The target was a DUF2147 domain-containing protein from Gilvibacter.

Target sequence: MKRRSLLFTVLFLLTHVVLTAQNSGKGPDAVLGRYWTPTKNAKIEIYKEGAKYYGKTVWTERSGVDTLNPDPKKRNQSLLGLVFLTDFTYDDGKYVDGQIYDPQNGNIYSCKMWLEPDGDLKARGYIGISLFGRTEVFEKIEE

Starting minibinder sequence: MIKELLKEFRDVAKAFNGNPEVPEEAFEILREIAKIFGEEEGEELYNKMIKILDEAPYEDLTVDSAVKKLEKLIEEYE

Structure prediction before any mutation:
Amino acid sequence: MKRRSLLFTVLFLLTHVVLTAQNSGKGPDAVLGRYWTPTKNAKIEIYKEGAKYYGKTVWTERSGVDTLNPDPKKRNQSLLGLVFLTDFTYDDGKYVDGQIYDPQNGNIYSCKMWLEPDGDLKARGYIGISLFGRTEVFEKIEE
Amino acid sequence: MIKELLKEFRDVAKAFNGNPEVPEEAFEILREIAKIFGEEEGEELYNKMIKILDEAPYEDLTVDSAVKKLEKLIEEYE
């Protein structure tokens, strides 16, 4: 059993690693991590709080404040650290019932998110129903 | 008629460019289609139509291909 089954041991270990990697990359928490914004002028982090998923800005190319926020008391808050993706619930491979806030116009839109096979995150902001919306791509940041 | 209402829906939906009035107008057209089939069957049909439109982005459907799915669904009620 020591070295006589080295090929079987290696194959068994590779099978274990593949299954473990598949399991660890599965499920609702696969979305967690960091992504580039579509224009690559910021990085975001998707995180979980309780049973819901959120997104915040963790790096910005230019410093700035949230001057168009509907709440006047928030208009001097930094865009860095802004939580702009809120309250997403995982449902059957998708992140639904969430919202996206756009600091460039101060508006909140309904939003759905989902992962592509390559790990990139698509987010669709919409009005009324998701057909009436626009999809943005957040490129996965490795490491 | 249903064909005319579906054509109107397609034209309204294709005019969407971030205008918040387009979803309201589009929903009204779908409600008019549903009314043709009465309260219970119409409500069921309306909910199924909404589900098709809500899932369209995941399936990478265009307005035209989404309308074709609506047409097939409605034929089941005719």

All structures and binding effects described here came from computation, and none was measured.

## Step 1: Tyr58→Ile

Tyr58→Ile, in helix 3 of the binder, reduced predicted binding relative to the starting design. The tyrosine had rested against target Lys94 and Trp114. Isoleucine kept Trp114 but traded Lys94 for target Arg124 and Ser130, which binder Pro57 stopped touching, and binder Ile50 lost target Ile129. The shorter, branched side chain may have disturbed its neighbours' fit. The starting design remained the parent, the best design so far and the base for the next substitution.

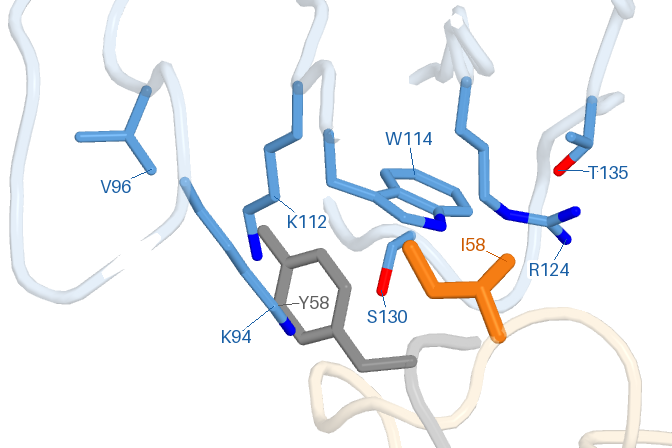
Tyr58→Ile, with the old side chain in gray, the new one in orange, and target residues including Lys94, Trp114, Arg124 and Ser130 in blue. The close-ups each come from a single predicted structure, whose polar contacts are dashed; the text follows the consensus of the predictions, so the two can differ.

## Step 2: Pro20→Val

With Pro20→Val in binder helix 2, the modelled interaction got much weaker. Proline had only grazed target Ile127, yet the valine variant could not be placed reliably on the target. So slight a contact does not explain the loss, though proline's rigid ring may have helped shape the binder's backbone.

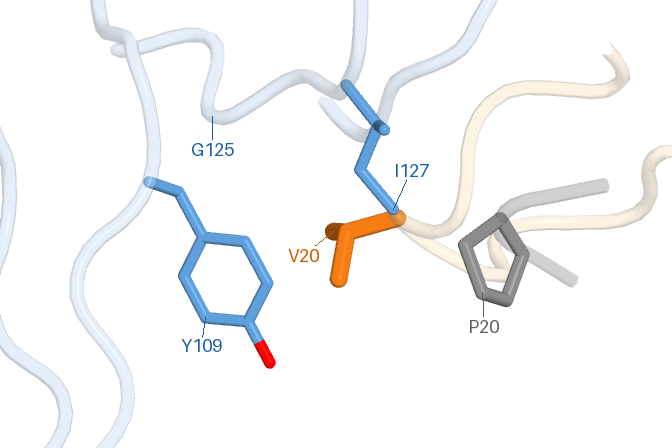
Pro20→Val, with the variant laid onto the parent's pose, beside target Tyr109, Gly125 and Ile127.

## Step 3: Phe16→Leu

Phe16→Leu, in the loop between binder helices 1 and 2, was predicted to weaken binding greatly. The parent's ring had lain against target Phe132, and with leucine no dependable bound arrangement emerged. Leucine is also hydrophobic, which suggests that the size or flat aromatic face of phenylalanine mattered.

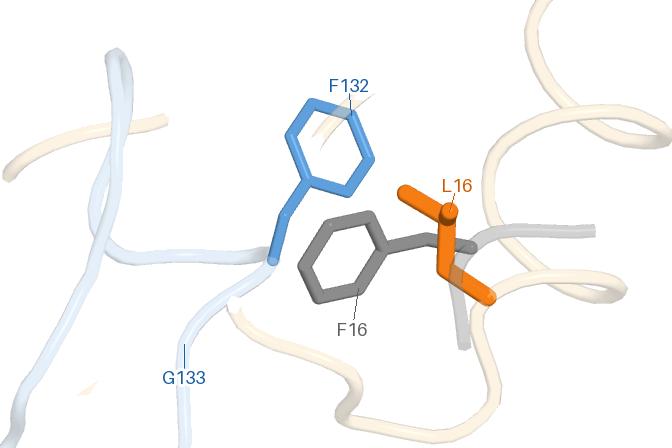
Phe16→Leu, shown with target Phe132 and Gly133.

## Step 4: Asp54→Trp

Asp54→Trp, in helix 3, made the design far less likely to bind, by the model. Aspartate had formed a salt bridge with target Lys112, touched target Ile129, and hydrogen-bonded to both the side chain and backbone of target Ser130. The variant had no convincing placement. A bulky, neutral indole cannot form that salt bridge and probably fitted the polar network poorly.

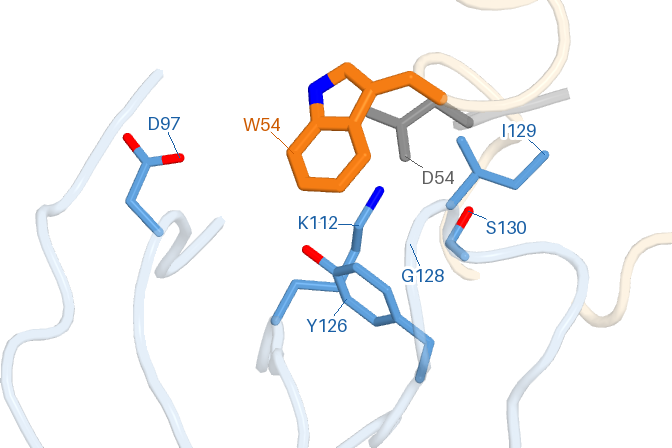
Asp54→Trp among target residues including Lys112, Ile129 and Ser130.

## Step 5: Phe16→Ile

Predicted binding was sharply reduced by Phe16→Ile in the binder's loop. Where phenylalanine had met target Phe132, isoleucine left the whole binding geometry uncertain. Together with the leucine result, this suggested that a smaller aliphatic group could not stand in for the ring.

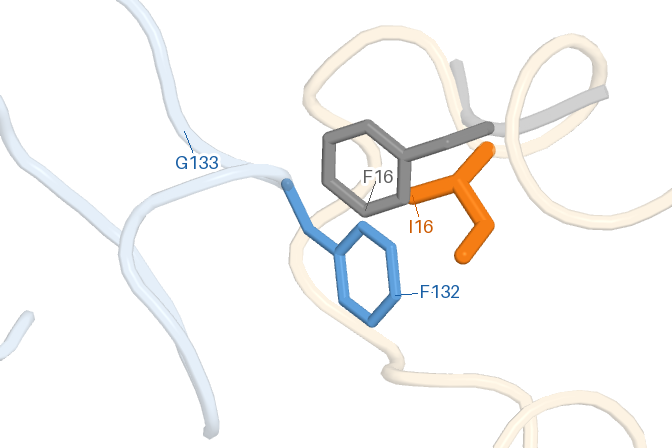
Phe16→Ile next to target Phe132 and Gly133.

## Step 6: Asp54→Ala

Asp54→Ala, in binder helix 3, greatly weakened the modelled interaction. A methyl group can make neither aspartate's salt bridge to target Lys112 nor its side-chain hydrogen bonds to target Ser130, and no reliable complex was predicted. Since small and large replacements had both fared badly, the missing polar interactions were a likelier cause than crowding alone.

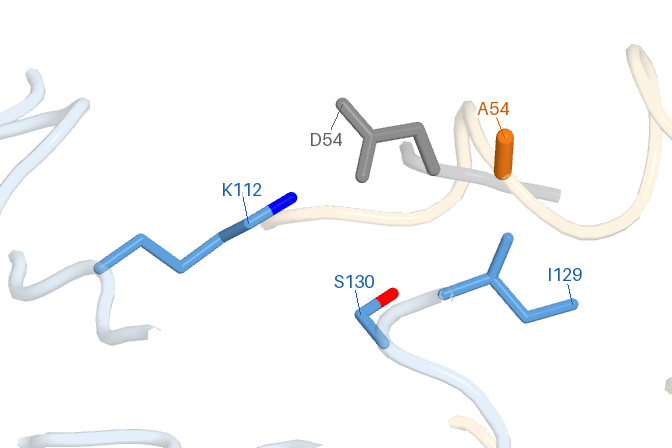
Asp54→Ala with target Lys112, Ile129 and Ser130.

## Step 7: Val22→Ile/Pro23→Glu

The helix 2 pair Val22→Ile/Pro23→Glu was predicted to weaken binding severely. Binder Val22 had only brushed target Phe132, whereas Pro23 had sat against target Ile127 and Phe132. The variant's position on the target was unresolved. A charged glutamate would plausibly be costly on that nonpolar patch, but the two substitutions were not tested separately.

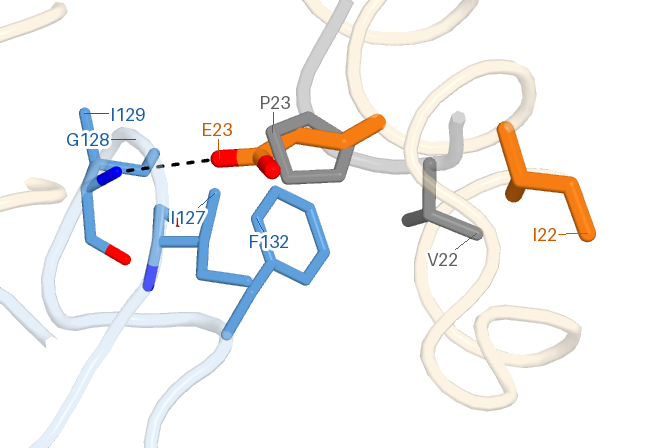
Val22→Ile/Pro23→Glu beside target Ile127, Gly128, Ile129 and Phe132.

## Step 8: Ser65→Asp

Ser65→Asp, in binder helix 4, improved predicted binding. Neither side chain made a lasting contact with the target. Elsewhere, binder Pro20 settled against target Ile127, and binder Asp54 stopped touching target Ile129. These shifts do not clearly explain the gain, which may have been an indirect effect on the binder's fold or charge. This variant became the parent.

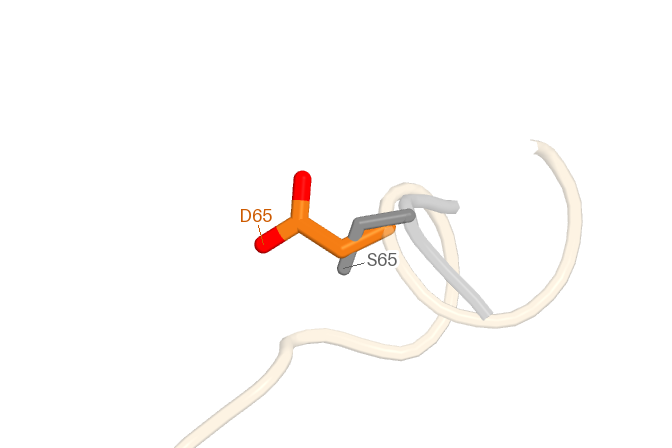
Ser65→Asp, with no target residue near enough to be drawn.

## Step 9: Ala26→Ile

After Ala26→Ile in helix 2, the design was much less likely to bind, by the model. Both residues touched target Phe132. Binder Asp54 regained target Ile129 but lost its hydrogen bond to the backbone of target Ser130, and binder Pro20 left target Ile127. The larger side chain may have nudged the binder out of position.

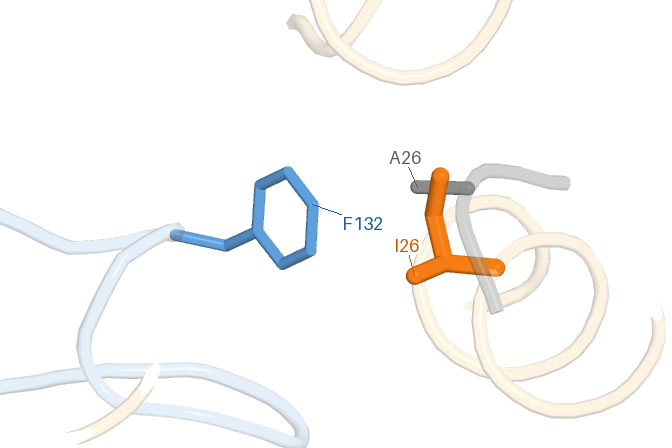
Ala26→Ile beside target Phe132.

## Step 10: Pro23→Leu/Asp54→Asn

Combining Pro23→Leu/Asp54→Asn, in binder helices 2 and 3, reduced predicted binding substantially. Leucine retained proline's contacts with target Ile127 and Phe132. Asparagine hydrogen-bonded to target Lys112 and Ser130, but the salt bridge was gone. Binder Leu53 gained a backbone hydrogen bond with target Leu131, while binder Pro20 and Phe27 lost target Ile127 and Gly128, respectively. Loss of charge would fit all three replacements of Asp54, although Leu23 may have contributed here.

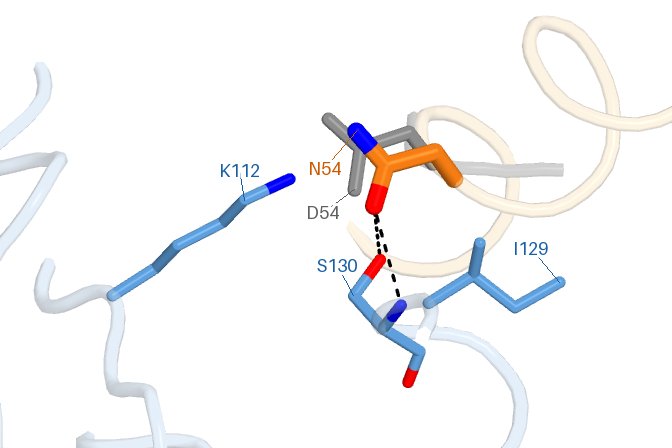
Asp54→Asn with target Lys112, Ile129 and Ser130.

## Step 11: Tyr58→Trp

The modelled interaction got weaker with Tyr58→Trp in helix 3. Tryptophan kept the tyrosine's contacts in this parent, target Lys94, Lys112 and Trp114, and added target Val96. Binder Leu53 and Ala56 also gained interactions with target Leu131. The added contacts do not account for the result, but tyrosine had now outperformed both a smaller and a larger replacement.

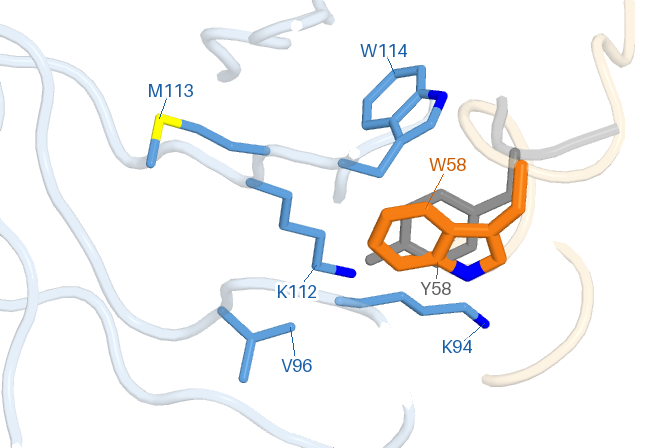
Tyr58→Trp among target residues including Lys94, Val96, Lys112 and Trp114.

## Step 12: Phe16→Ile

The loop substitution Phe16→Ile, this time on the parent carrying Asp65, was predicted to weaken binding greatly. Phenylalanine had reached target Ile127 and Phe132, while isoleucine reached only Phe132. Nearby packing rearranged: binder Phe9, Pro20 and Val22 gained target contacts, and binder Ala13, Pro23 and Phe27 lost some. The ring seemed to help seat this whole side of the binder.

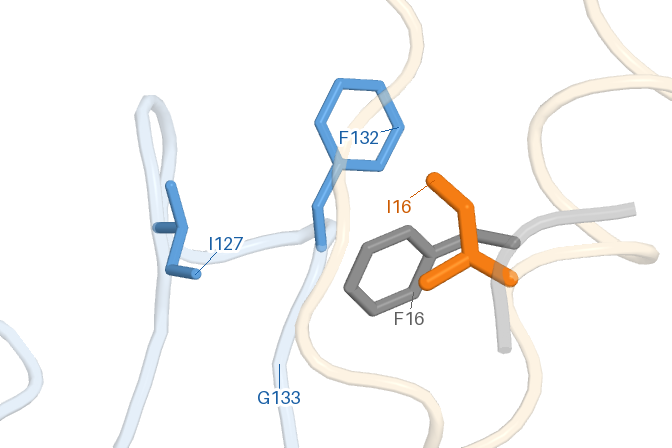
Phe16→Ile with target Ile127, Phe132 and Gly133.

## Step 13: Pro57→Leu

By the model, Pro57→Leu in helix 3 left the design far less likely to bind. Proline had nestled against target Arg124 and Ser130, and the leucine variant found no well-defined place on the target. Proline's compact shape or its restriction of the backbone may have been needed here.

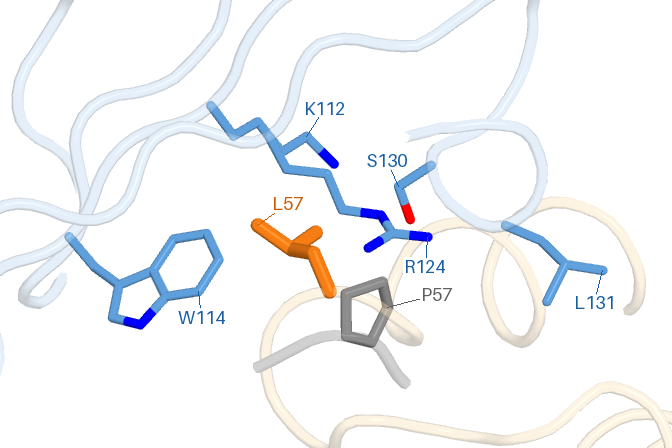
Pro57→Leu near target residues including Arg124, Ser130 and Leu131.

## Step 14: Pro23→Val

With Pro23→Val in helix 2, the modelled interaction got stronger. Valine preserved the contacts with target Ile127 and Phe132, and Phe9 in binder helix 1 now lay against target Leu131 and Phe132. A compact nonpolar side chain suited this patch, and it perhaps let the helices settle more snugly. Val23 was carried forward with Asp65 in the new parent.

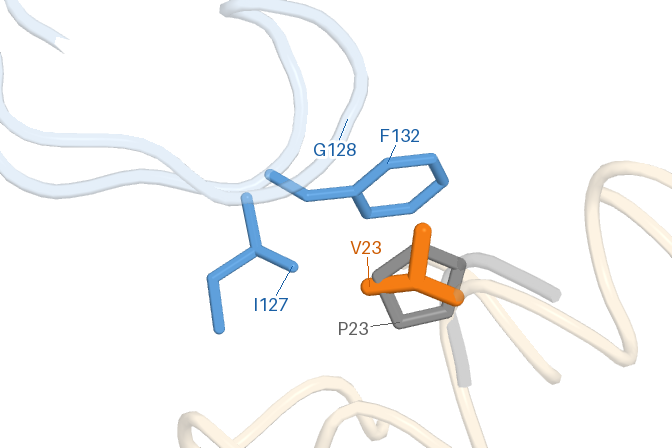
Pro23→Val beside target Ile127, Gly128 and Phe132.

## Step 15: Gly18→Asp/Pro57→Trp

Gly18→Asp/Pro57→Trp, in the binder's first loop and helix 3, brought a large reduction in predicted binding. Glycine had skimmed target Ile127, and aspartate made no persistent contact. Tryptophan kept target Arg124 and Ser130 and extended to Lys94, Lys112 and Trp114. However, binder Asp54 lost a hydrogen bond to target Ser130, and binder Ile50 lost target Ile129. Bulk at position 57 or the loss of a flexible glycine could each have been responsible.

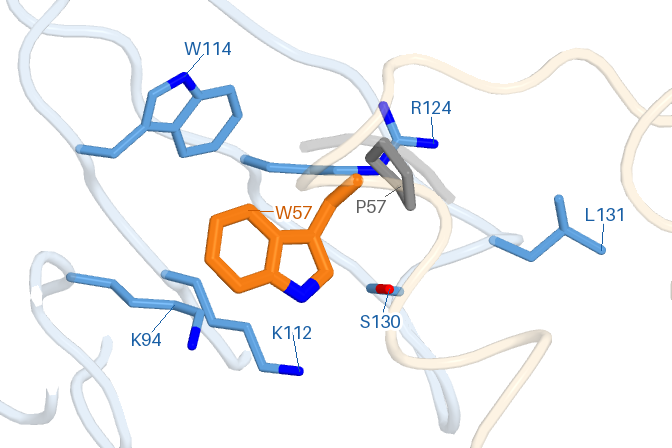
Pro57→Trp among target residues including Lys94, Lys112, Trp114, Arg124 and Ser130.

## Step 16: Ala26→Leu/Glu55→Met

Ala26→Leu/Glu55→Met, in helices 2 and 3, made the modelled interaction much weaker. Leucine still met target Phe132, while position 55 merely exchanged a glancing contact with target Ser130 for one with target Lys94. Binder Phe9, Ala13 and Phe16 lost target Leu131, Phe132 and Ile127, respectively. Crowding at position 26 would agree with step 9, though methionine's share could not be separated.

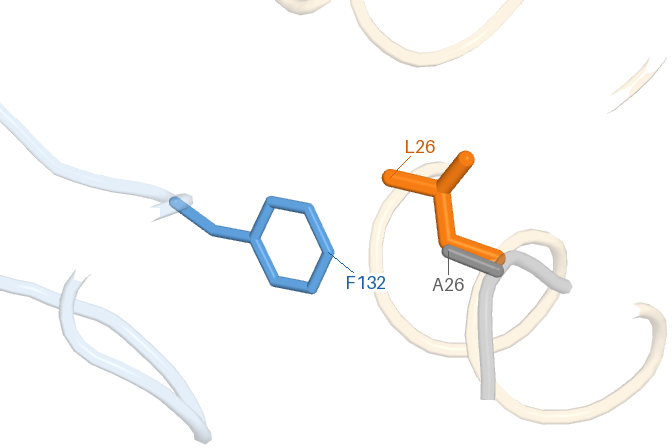
Ala26→Leu next to target Phe132.

## Step 17: Glu55→Trp/Glu78→Gln

Glu55→Trp/Glu78→Gln, in helix 3 and at the binder's C-terminus, was predicted to strengthen binding. Glu55 had hardly reached target Ser130, whereas tryptophan lay across Lys94, Val96 and Lys112 on the target's strands. Position 78 had no stable target contact before or after. Binder Asp54 and Pro57 gained contacts with target Ile129 and Leu131, respectively, although Asp54 gave up a hydrogen bond to target Ser130 and binder Tyr58 left target Lys112.

An indole can cover both valine and the hydrocarbon stems of lysines, which offers a plausible explanation, but neither substitution was tried alone. Both passed into the new parent.

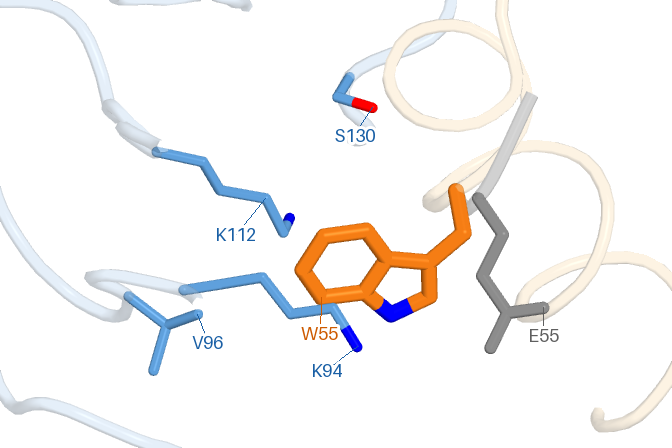
Glu55→Trp with target Lys94, Val96, Lys112 and Ser130.

## Step 18: Phe9→Tyr

Predicted binding was greatly reduced by Phe9→Tyr in helix 1. Either ring touched target Leu131 and Phe132, but the variant lacked the backbone-to-backbone hydrogen bond between binder Leu53 and target Leu131. The added hydroxyl may have been hard to accommodate in these nonpolar surroundings, and the parent was kept.

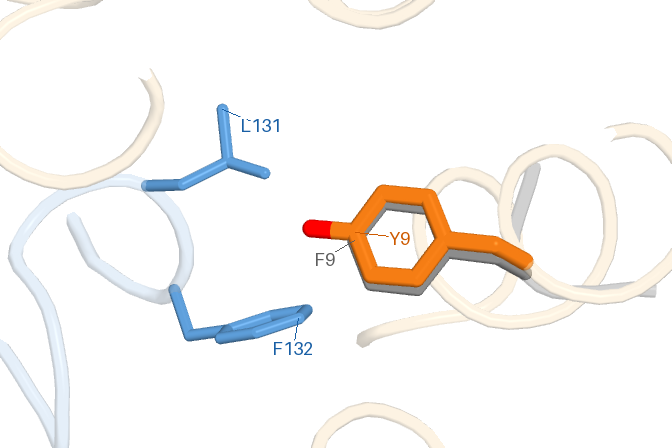
Phe9→Tyr beside target Leu131 and Phe132.

## Step 19: Pro57→Leu

Pro57→Leu, now in a helix 3 that carried Trp55, made the design much less likely to bind, by the model. Proline had touched target Arg124, Ser130 and Leu131, of which leucine kept only Arg124. Binder Trp55 also lost target Lys112. Proline therefore appeared both to fit this site and to help position its neighbours.

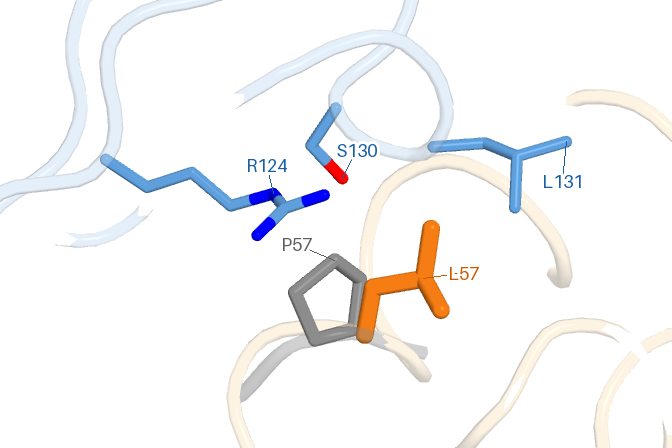
Pro57→Leu with target Arg124, Ser130 and Leu131.

## The final design

The best design came from step 17 and carried Pro23→Val/Glu55→Trp/Ser65→Asp/Glu78→Gln. Its predicted binding was greatly improved over the start, and its interface was modelled with confidence.

Final sequence: MIKELLKEFRDVAKAFNGNPEVVEEAFEILREIAKIFGEEEGEELYNKMIKILDWAPYEDLTVDDAVKKLEKLIEEYQ

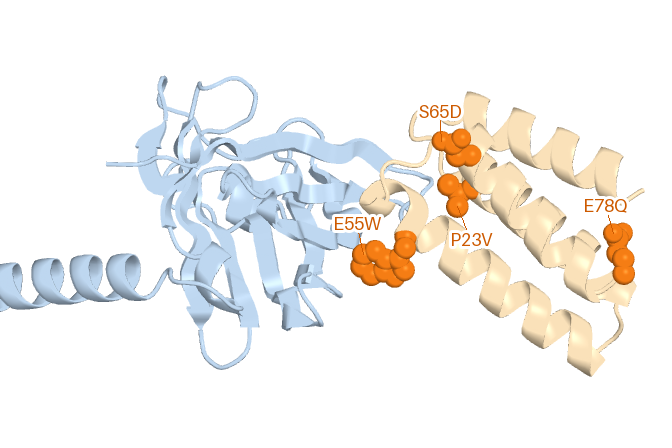
The whole final complex, with the target in pale blue, the binder in pale orange, and side chains that differ from the start as orange spheres.

## What this target wanted from a binder

The predictions favored close nonpolar packing around the target loop from Ile127 to Phe132, supplied by binder Phe9, Phe16, Val23, Ala26, Phe27, Ile50 and Leu53. They preferred phenylalanine at positions 9 and 16, compact valine at 23 and small alanine at 26. Positions 27, 50 and 53 were never varied.

In binder helix 3, they favored a negatively charged aspartate at 54 to engage target Lys112 and Ser130, proline at 57 against target Arg124, Ser130 and Leu131, and tyrosine at 58 against target Lys94 and Trp114. Tryptophan at 55, tested only alongside Gln78, extended the coverage of the target's strands. Binder Asp65 was favored without any steady contact.

The predictions argued against aliphatic replacements at binder position 16, a hydroxyl at 9, extra bulk at 26, loss of the charge at 54, and the replacements tried for Pro20, Pro57 and Tyr58. They also disfavored several larger side chains that added contacts, so more contact alone was a poor guide to a better design.